# Substitutions in a minibinder against ribosomal protein bS6

The target was the bacterial small ribosomal subunit protein bS6.

Target sequence: MKKYEALFIIEPDAASERFDKVKNEITDNIERVQGVVSECEELGQRELCYAIRHHKEGFYYLVKFTIEPNEINKVRDRYELSKDILRFLITSVE

Starting binder sequence: GEEEEEEEEILELIEKIQKKVQKELDEILKDKGVEASVLRIINKMAEMEVFDAIEEIEESDGEDEEEFEEKVEEIIERILEFLKKLIEENQ

Predicted complex (target, then binder):
Amino acid sequence: MKKYEALFIIEPDAASERFDKVKNEITDNIERVQGVVSECEELGQRELCYAIRHHKEGFYYLVKFTIEPNEINKVRDRYELSKDILRFLITSVE
Amino acid sequence: GEEEEEEEEILELIEKIQKKVQKELDEILKDKGVEASVLRIINKMAEMEVFDAIEEIEESDGEDEEEFEEKVEEIIERILEFLKKLIEENQ
């Protein structure tokens, strides 16, 4: 098990209308591969450095979790398919 | 290999940009009373913007070296202006 941090930029309408669903999607994808979410932080809606899919703003959401390193790509693949996540970055802690 | 050389060049570019952005960000934050939790968030956003910038740089392949360097510097300035706004919003 290794510790990771993920920063998500969530599409503004998804964040305002179905945020609980998006948060559950993020958590479920981690737990599906036996991961454990230890901390979540809602950082709020902010301007983006550049527009993504015509959005100038997004909702920043930070998640700390642990998983086996060989499962990280499965989690990344799932998030890349989500239409509610404009952008994400997963980095290891250490 | 040709692909291995390109990957090494990209990794070196990422490291160069990350160091320059981090160095300038550290200077901006040096005398500001920003909470540690806010600093962590700002640093994470900086990492994200650097990685995204590399994708933009890769899309502009085929430019000569001088135009390439100017584009890299423009992207670095854009990232730093964005981070400065975030810092001001979280004071």
């Amino acid at each position: 098990m290794k510790k990771y941090e993920a920063l998500f930029i969530i599409e503004p309408d998804a964040a305002s209308e179905r945020f609980d669903k998006v948060k559950n999607e993020i958590t479920d994808n981690i737990e599906r591969v036996q991961g454990v979410v230890s901390e979540c932080e809602e950082l709020g809606q902010r301007e983006l450095c550049y527009a993504i899919r015509h959005h100038k703003e997004g909702f920043y959401y930070l998640v700390k979790f642990t998983i086996e390193p060989n499962e990280i790509n499965k989690v990344r693949d799932r998030y890349e398919l989500s239409k509610d996540i404009l952008r994400f970055l997963i980095t290891s802690v250490e | 290999g040709e692909e291995e050389e390109e990957e090494e060049e990209i990794l070196e570019l990422i490291e160069k940009i990350q160091k320059k952005v981090q160095k300038e960000l550290d200077e901006i934050l040096k005398d500001k009373g920003v909470e540690a939790s806010v600093l962590r968030i700002i640093n994470k956003m900086a990492e994200m913007e650097v990685f995204d910038a590399i994708e933009e740089i890769e899309e502009s392949d085929g430019e000569d070296e001088e135009e390439f360097e100017e584009k890299v510097e423009e992207i670095i300035e854009r990232i730093l202006e964005f981070l400065k706004k975030l810092i001001e919003e979280n004071q």

Every structure and outcome here came from prediction, and none from measurement.

## 1. M45->I and L86->Y

The first variant combined M45->I in binder helix 2 with L86->Y in helix 3, and scored level with the starting design, which remained the template. Isoleucine added branching and tyrosine an aromatic ring, but neither design could be placed reliably on the target.

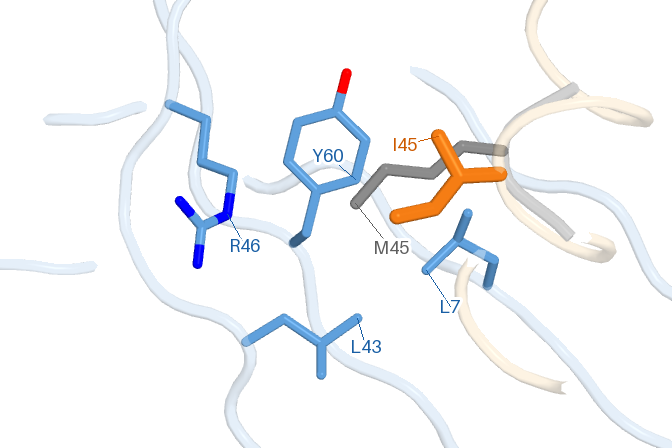
M45->I near target L7, L43, R46 and Y60, with the old side chain gray, the new one orange and target residues blue. In every panel, a dashed line is a polar contact in that particular model; the text goes by what most predictions agree on, which may be fewer bonds.

## 2. K44->Y and E49->D

Making K44->Y and E49->D in helix 2 left predicted binding about the same. One substitution removed a positive charge, while the other shortened a side chain and preserved its negative charge. The binding mode stayed uncertain, and neither was kept.

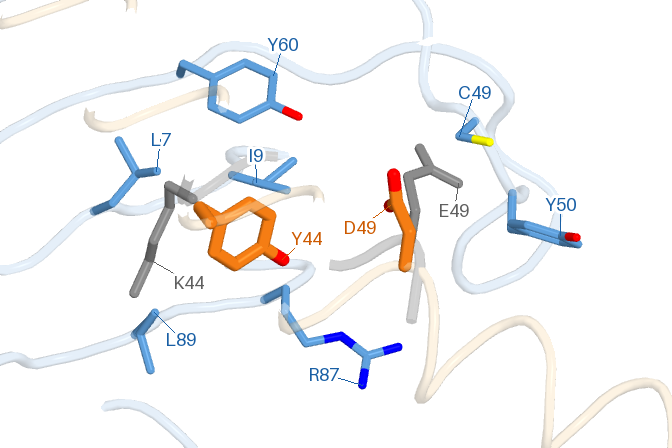
K44->Y and E49->D, with the old binder superimposed on the new pose, near target L7, C49, Y60 and L89.

## 3. R78->K

The helix 3 substitution R78->K made no appreciable difference to the score and was dropped. Lysine retained the positive charge with fewer hydrogen-bond donors, and the binder's placement remained unresolved.

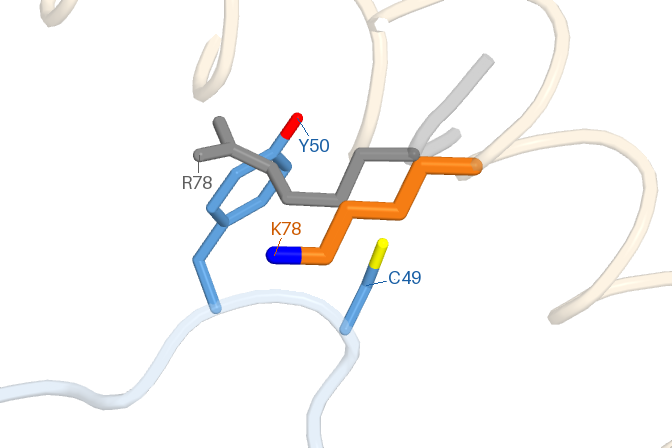
R78->K beside target C49 and Y50.

## 4. K44->E

With K44->E in helix 2, the variant scored below the template. The charge reversal made an acidic binder still more negative, but without a dependable pose, no contact could explain the decline.

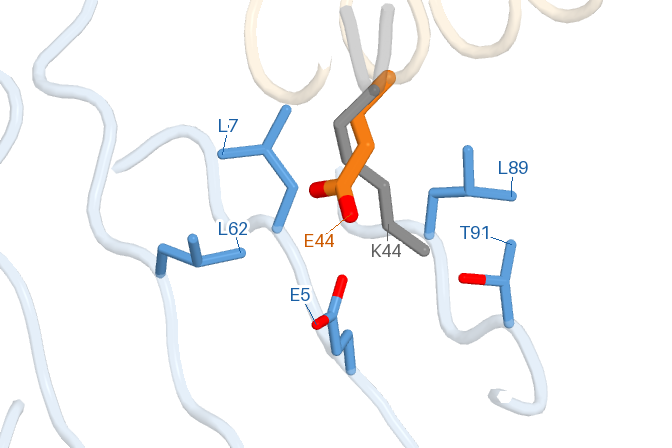
K44->E among target E5, L7, L62, L89 and T91.

## 5. E47->D and K85->D

Together, E47->D in helix 2 and K85->D in helix 3 left expected affinity essentially unchanged. Shortening one acidic side chain and introducing another did not settle how the chains met, so the template stood.

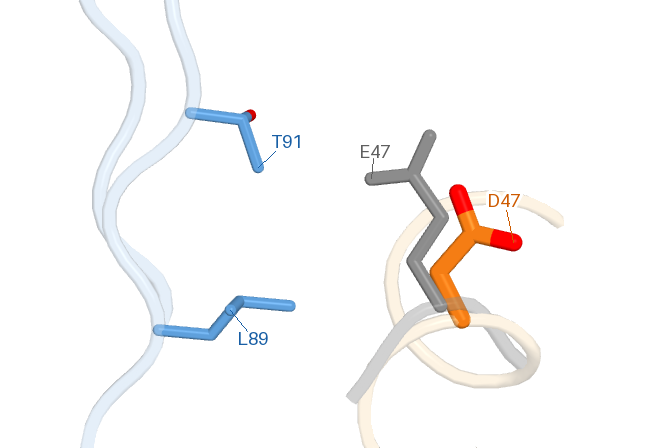
E47->D near target L89 and T91.

## 6. E89->D

E89->D, near the end of helix 3, scored on a par with the template and was not retained. The carboxylate moved closer to the backbone, but the complex remained too uncertain to interpret.

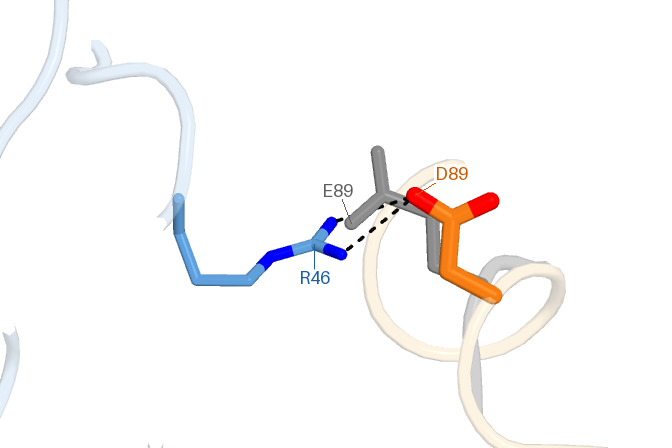
E89->D beside target R46.

## 7. M48->R and F51->Y

The helix 2 pair M48->R and F51->Y was predicted to impair binding. Both made hydrophobic side chains more polar, possibly spoiling a surface useful for packing. No trustworthy pose supported that inference, and their effects could not be separated.

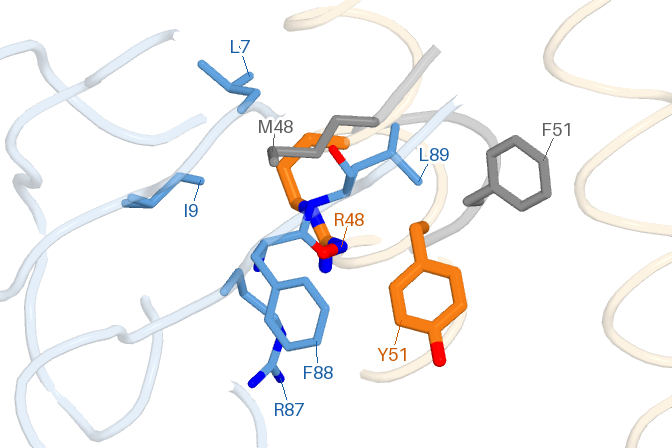
M48->R and F51->Y near target L7, I9, R87, F88 and L89.

## 8. R40->W

R40->W in helix 2 was inferior by the score. A flexible, positive side chain gave way to a bulky aromatic one. With the binder's position still in doubt, either charge or size could have been responsible.

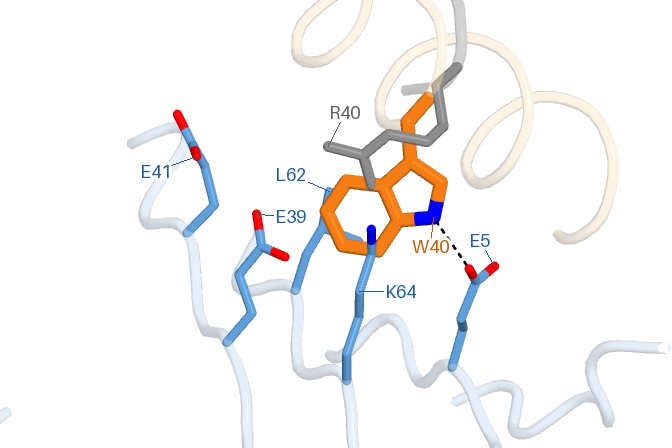
R40->W among target E5, E39, E41, L62 and K64.

## 9. D52->A

With D52->A in helix 2, the modelled interface improved, and this variant became the template. The binder now adopted a credible pose, with its A52 resting against target R87. Aspartate might seem the natural partner for arginine, but a carboxylate is costly to bury unless its geometry is favorable. The small, neutral alanine may have let the helix approach without that cost.

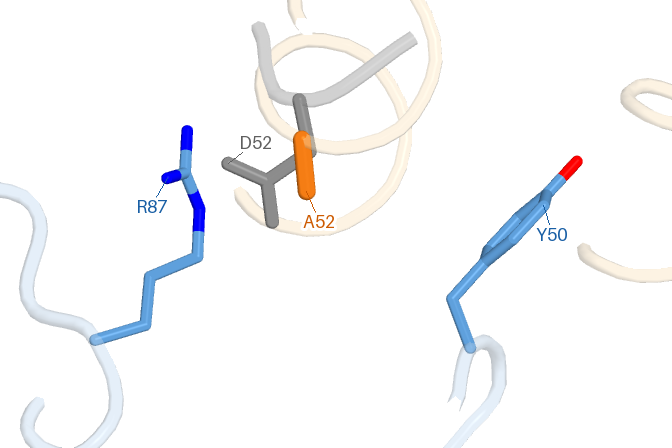
D52->A near target Y50 and R87.

## 10. M48->L

M48->L in helix 2 scored about the same as the new template and was not adopted. Methionine had lain across target strand residues L7, I9, R87, F88 and L89. Leucine reached only L7, I9 and L89, and binder M45 lost its contact with target L7. Covering the aliphatic part of this patch was apparently sufficient.

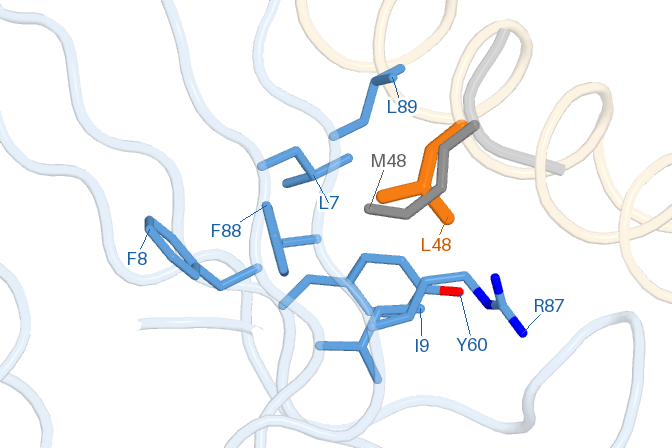
M48->L amid target residues including L7, I9, R87, F88 and L89.

## 11. F82->I

In helix 3, F82->I was expected to reduce affinity. Phenylalanine had packed against target C49 and Y60, whereas the isoleucine variant no longer had a well-defined pose. The shorter, branched side chain probably could not replace the ring's reach and flat surface, and the template kept F82.

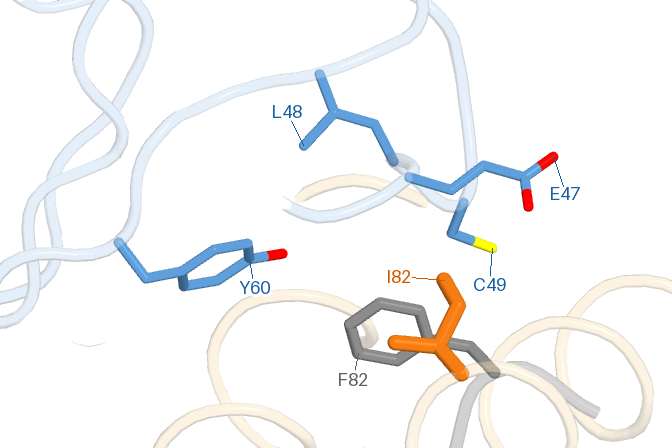
F82->I near target E47, L48, C49 and Y60.

## 12. E55->S

Predicted binding held steady with E55->S in helix 2, which was not carried forward. Glutamate had formed a salt bridge with target R87, while serine found no lasting partner. Binder M45 also lost contact with target L43. The salt bridge seemed to contribute little, as often happens when water competes for both charges.

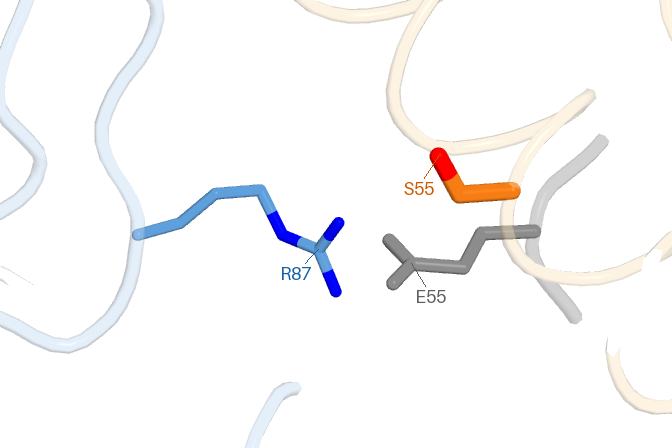
E55->S beside target R87.

## 13. E49->N

The helix 2 substitution E49->N scored far above the template and was carried forward alongside D52->A. Glutamate had touched target C49 and hydrogen-bonded to target Y60; asparagine kept only the C49 contact. Elsewhere, binder K44 gained packing against target L89 and T91, binder A52 shifted from target R87 to Y50, and binder M45 lost target L43.

The large gain thus came despite a lost hydrogen bond. A neutral amide may have been easier to bury, allowing the helix to settle differently. The earlier E49->D, shorter but still charged, had brought no gain, although it accompanied another substitution on a different template.

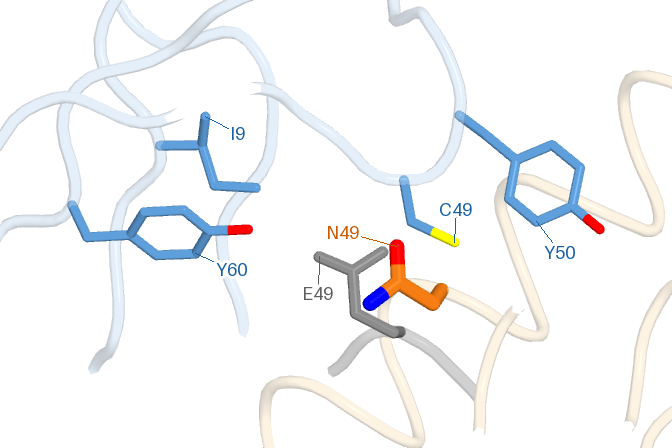
E49->N among target I9, C49, Y50 and Y60.

## 14. K44->Q and L86->F

Combining K44->Q in helix 2 with L86->F in helix 3 was predicted to improve binding, and both entered the template. Lysine had formed a salt bridge with target E5, whereas glutamine hydrogen-bonded to that residue's backbone. It preserved the packing against target L7 and L89 and the hydrogen bond to T91. An uncharged polar group may have suited this partly hydrophobic surface.

Binder L86 had packed against target R46, which F86 only grazed. However, binder F82, one helical turn away, gained contacts with target R46, L48 and Y60, so the new ring may have helped position its neighbor. Neither substitution could be credited alone.

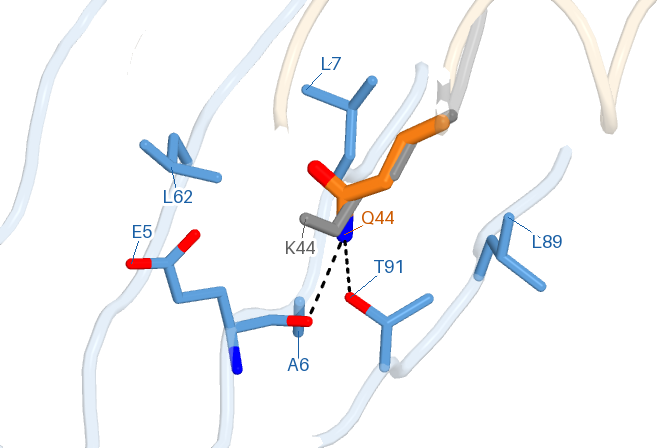
K44->Q among target E5, A6, L7, L62, L89 and T91.

## 15. L39->M

L39->M in helix 2 neither raised nor lowered the score appreciably, leaving the template unchanged. Neither side chain made persistent contact with the target, which probably explained why this hydrophobic exchange mattered so little.

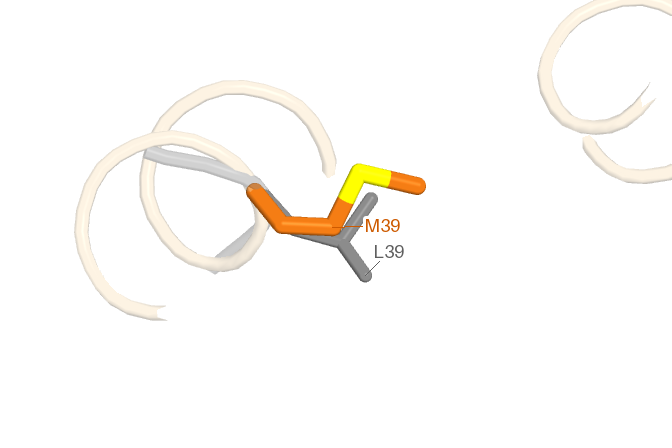
L39->M, with no target residue near enough to be drawn.

## 16. K16->L and F86->L

The modelled interface deteriorated with K16->L in helix 1 and the reversion F86->L in helix 3, so both were discarded. Binder position 16 had no stable target contact in either form, and both residues at 86 merely brushed target R46. Binder F82, however, lost its packing against target R46 and Y60. This fitted an indirect role for F86, though an effect of K16->L could not be excluded.

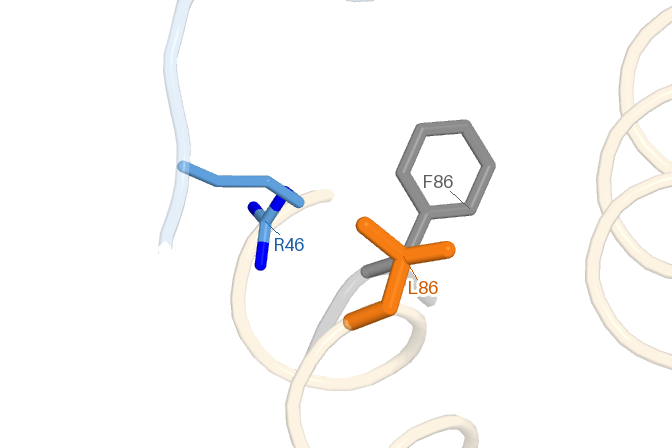
F86->L beside target R46.

## 17. A53->G

A53->G in helix 2 was comparable to the template by the score and was not kept. Alanine's methyl group had rested on target Y50, which glycine scarcely reached, and binder F82 lost contact with target Y60. Neither contact appeared essential.

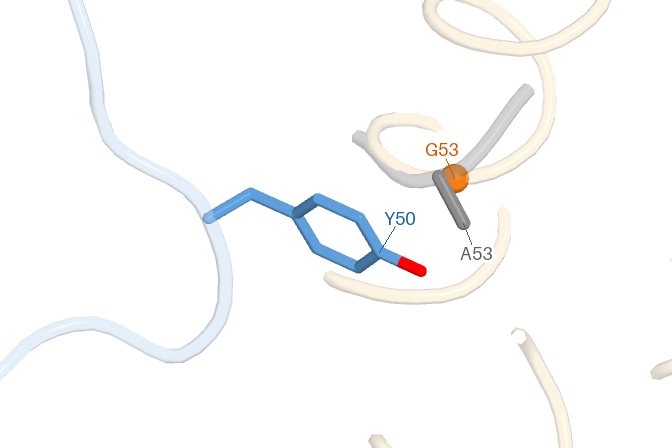
A53->G beside target Y50.

## What the predictions favored against bS6

Variant 14 was the best overall, carrying K44->Q, E49->N, D52->A and L86->F. It scored far above the starting design, and its interface was predicted with confidence.

Final binder sequence: GEEEEEEEEILELIEKIQKKVQKELDEILKDKGVEASVLRIINQMAEMNVFAAIEEIEESDGEDEEEFEEKVEEIIERILEFLKKFIEENQ

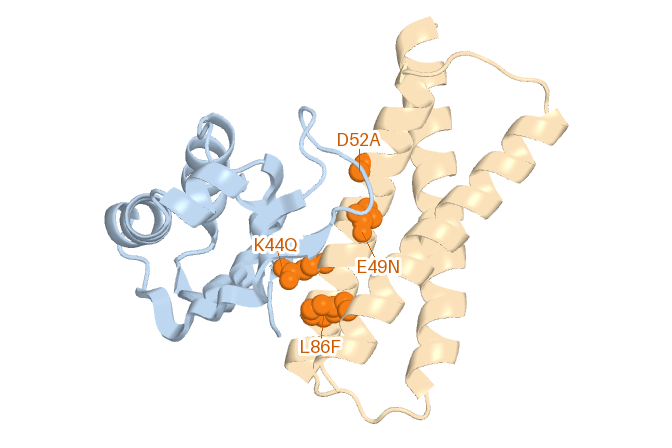
The final complex, with the target pale blue, the binder pale orange and side chains that differ from the start as orange spheres.

The predictions favored hydrophobic side chains on helix 2 over the target's strands. Binder M48 covered the patch around target L7, I9 and L89, where leucine also served. Binder I41 met target L43 and L62, and binder M45 met target Y60.

Around this core, neutral residues were preferred: asparagine at binder position 49 beside target C49, and alanine at 52 against target Y50. Glutamine at 44 supplied hydrogen bonds to target E5 and T91, although its predicted benefit was seen only together with binder F86. On helix 3, the models favored aromatic F82 against target R46, L48, C49 and Y60, while binder R78 hydrogen-bonded to the target's loop backbone at C49.

Salt bridges flanked the site, joining binder R40, E55 and E89 to target E5, R87 and R46, respectively, though the E55 bridge appeared dispensable.

The predictions argued against acidic residues at binder positions 44, 49 and 52, and against isoleucine at 82. Less firmly, they disfavored R40->W and the pair M48->R with F51->Y, both judged without a reliable pose, as well as K16->L combined with F86->L.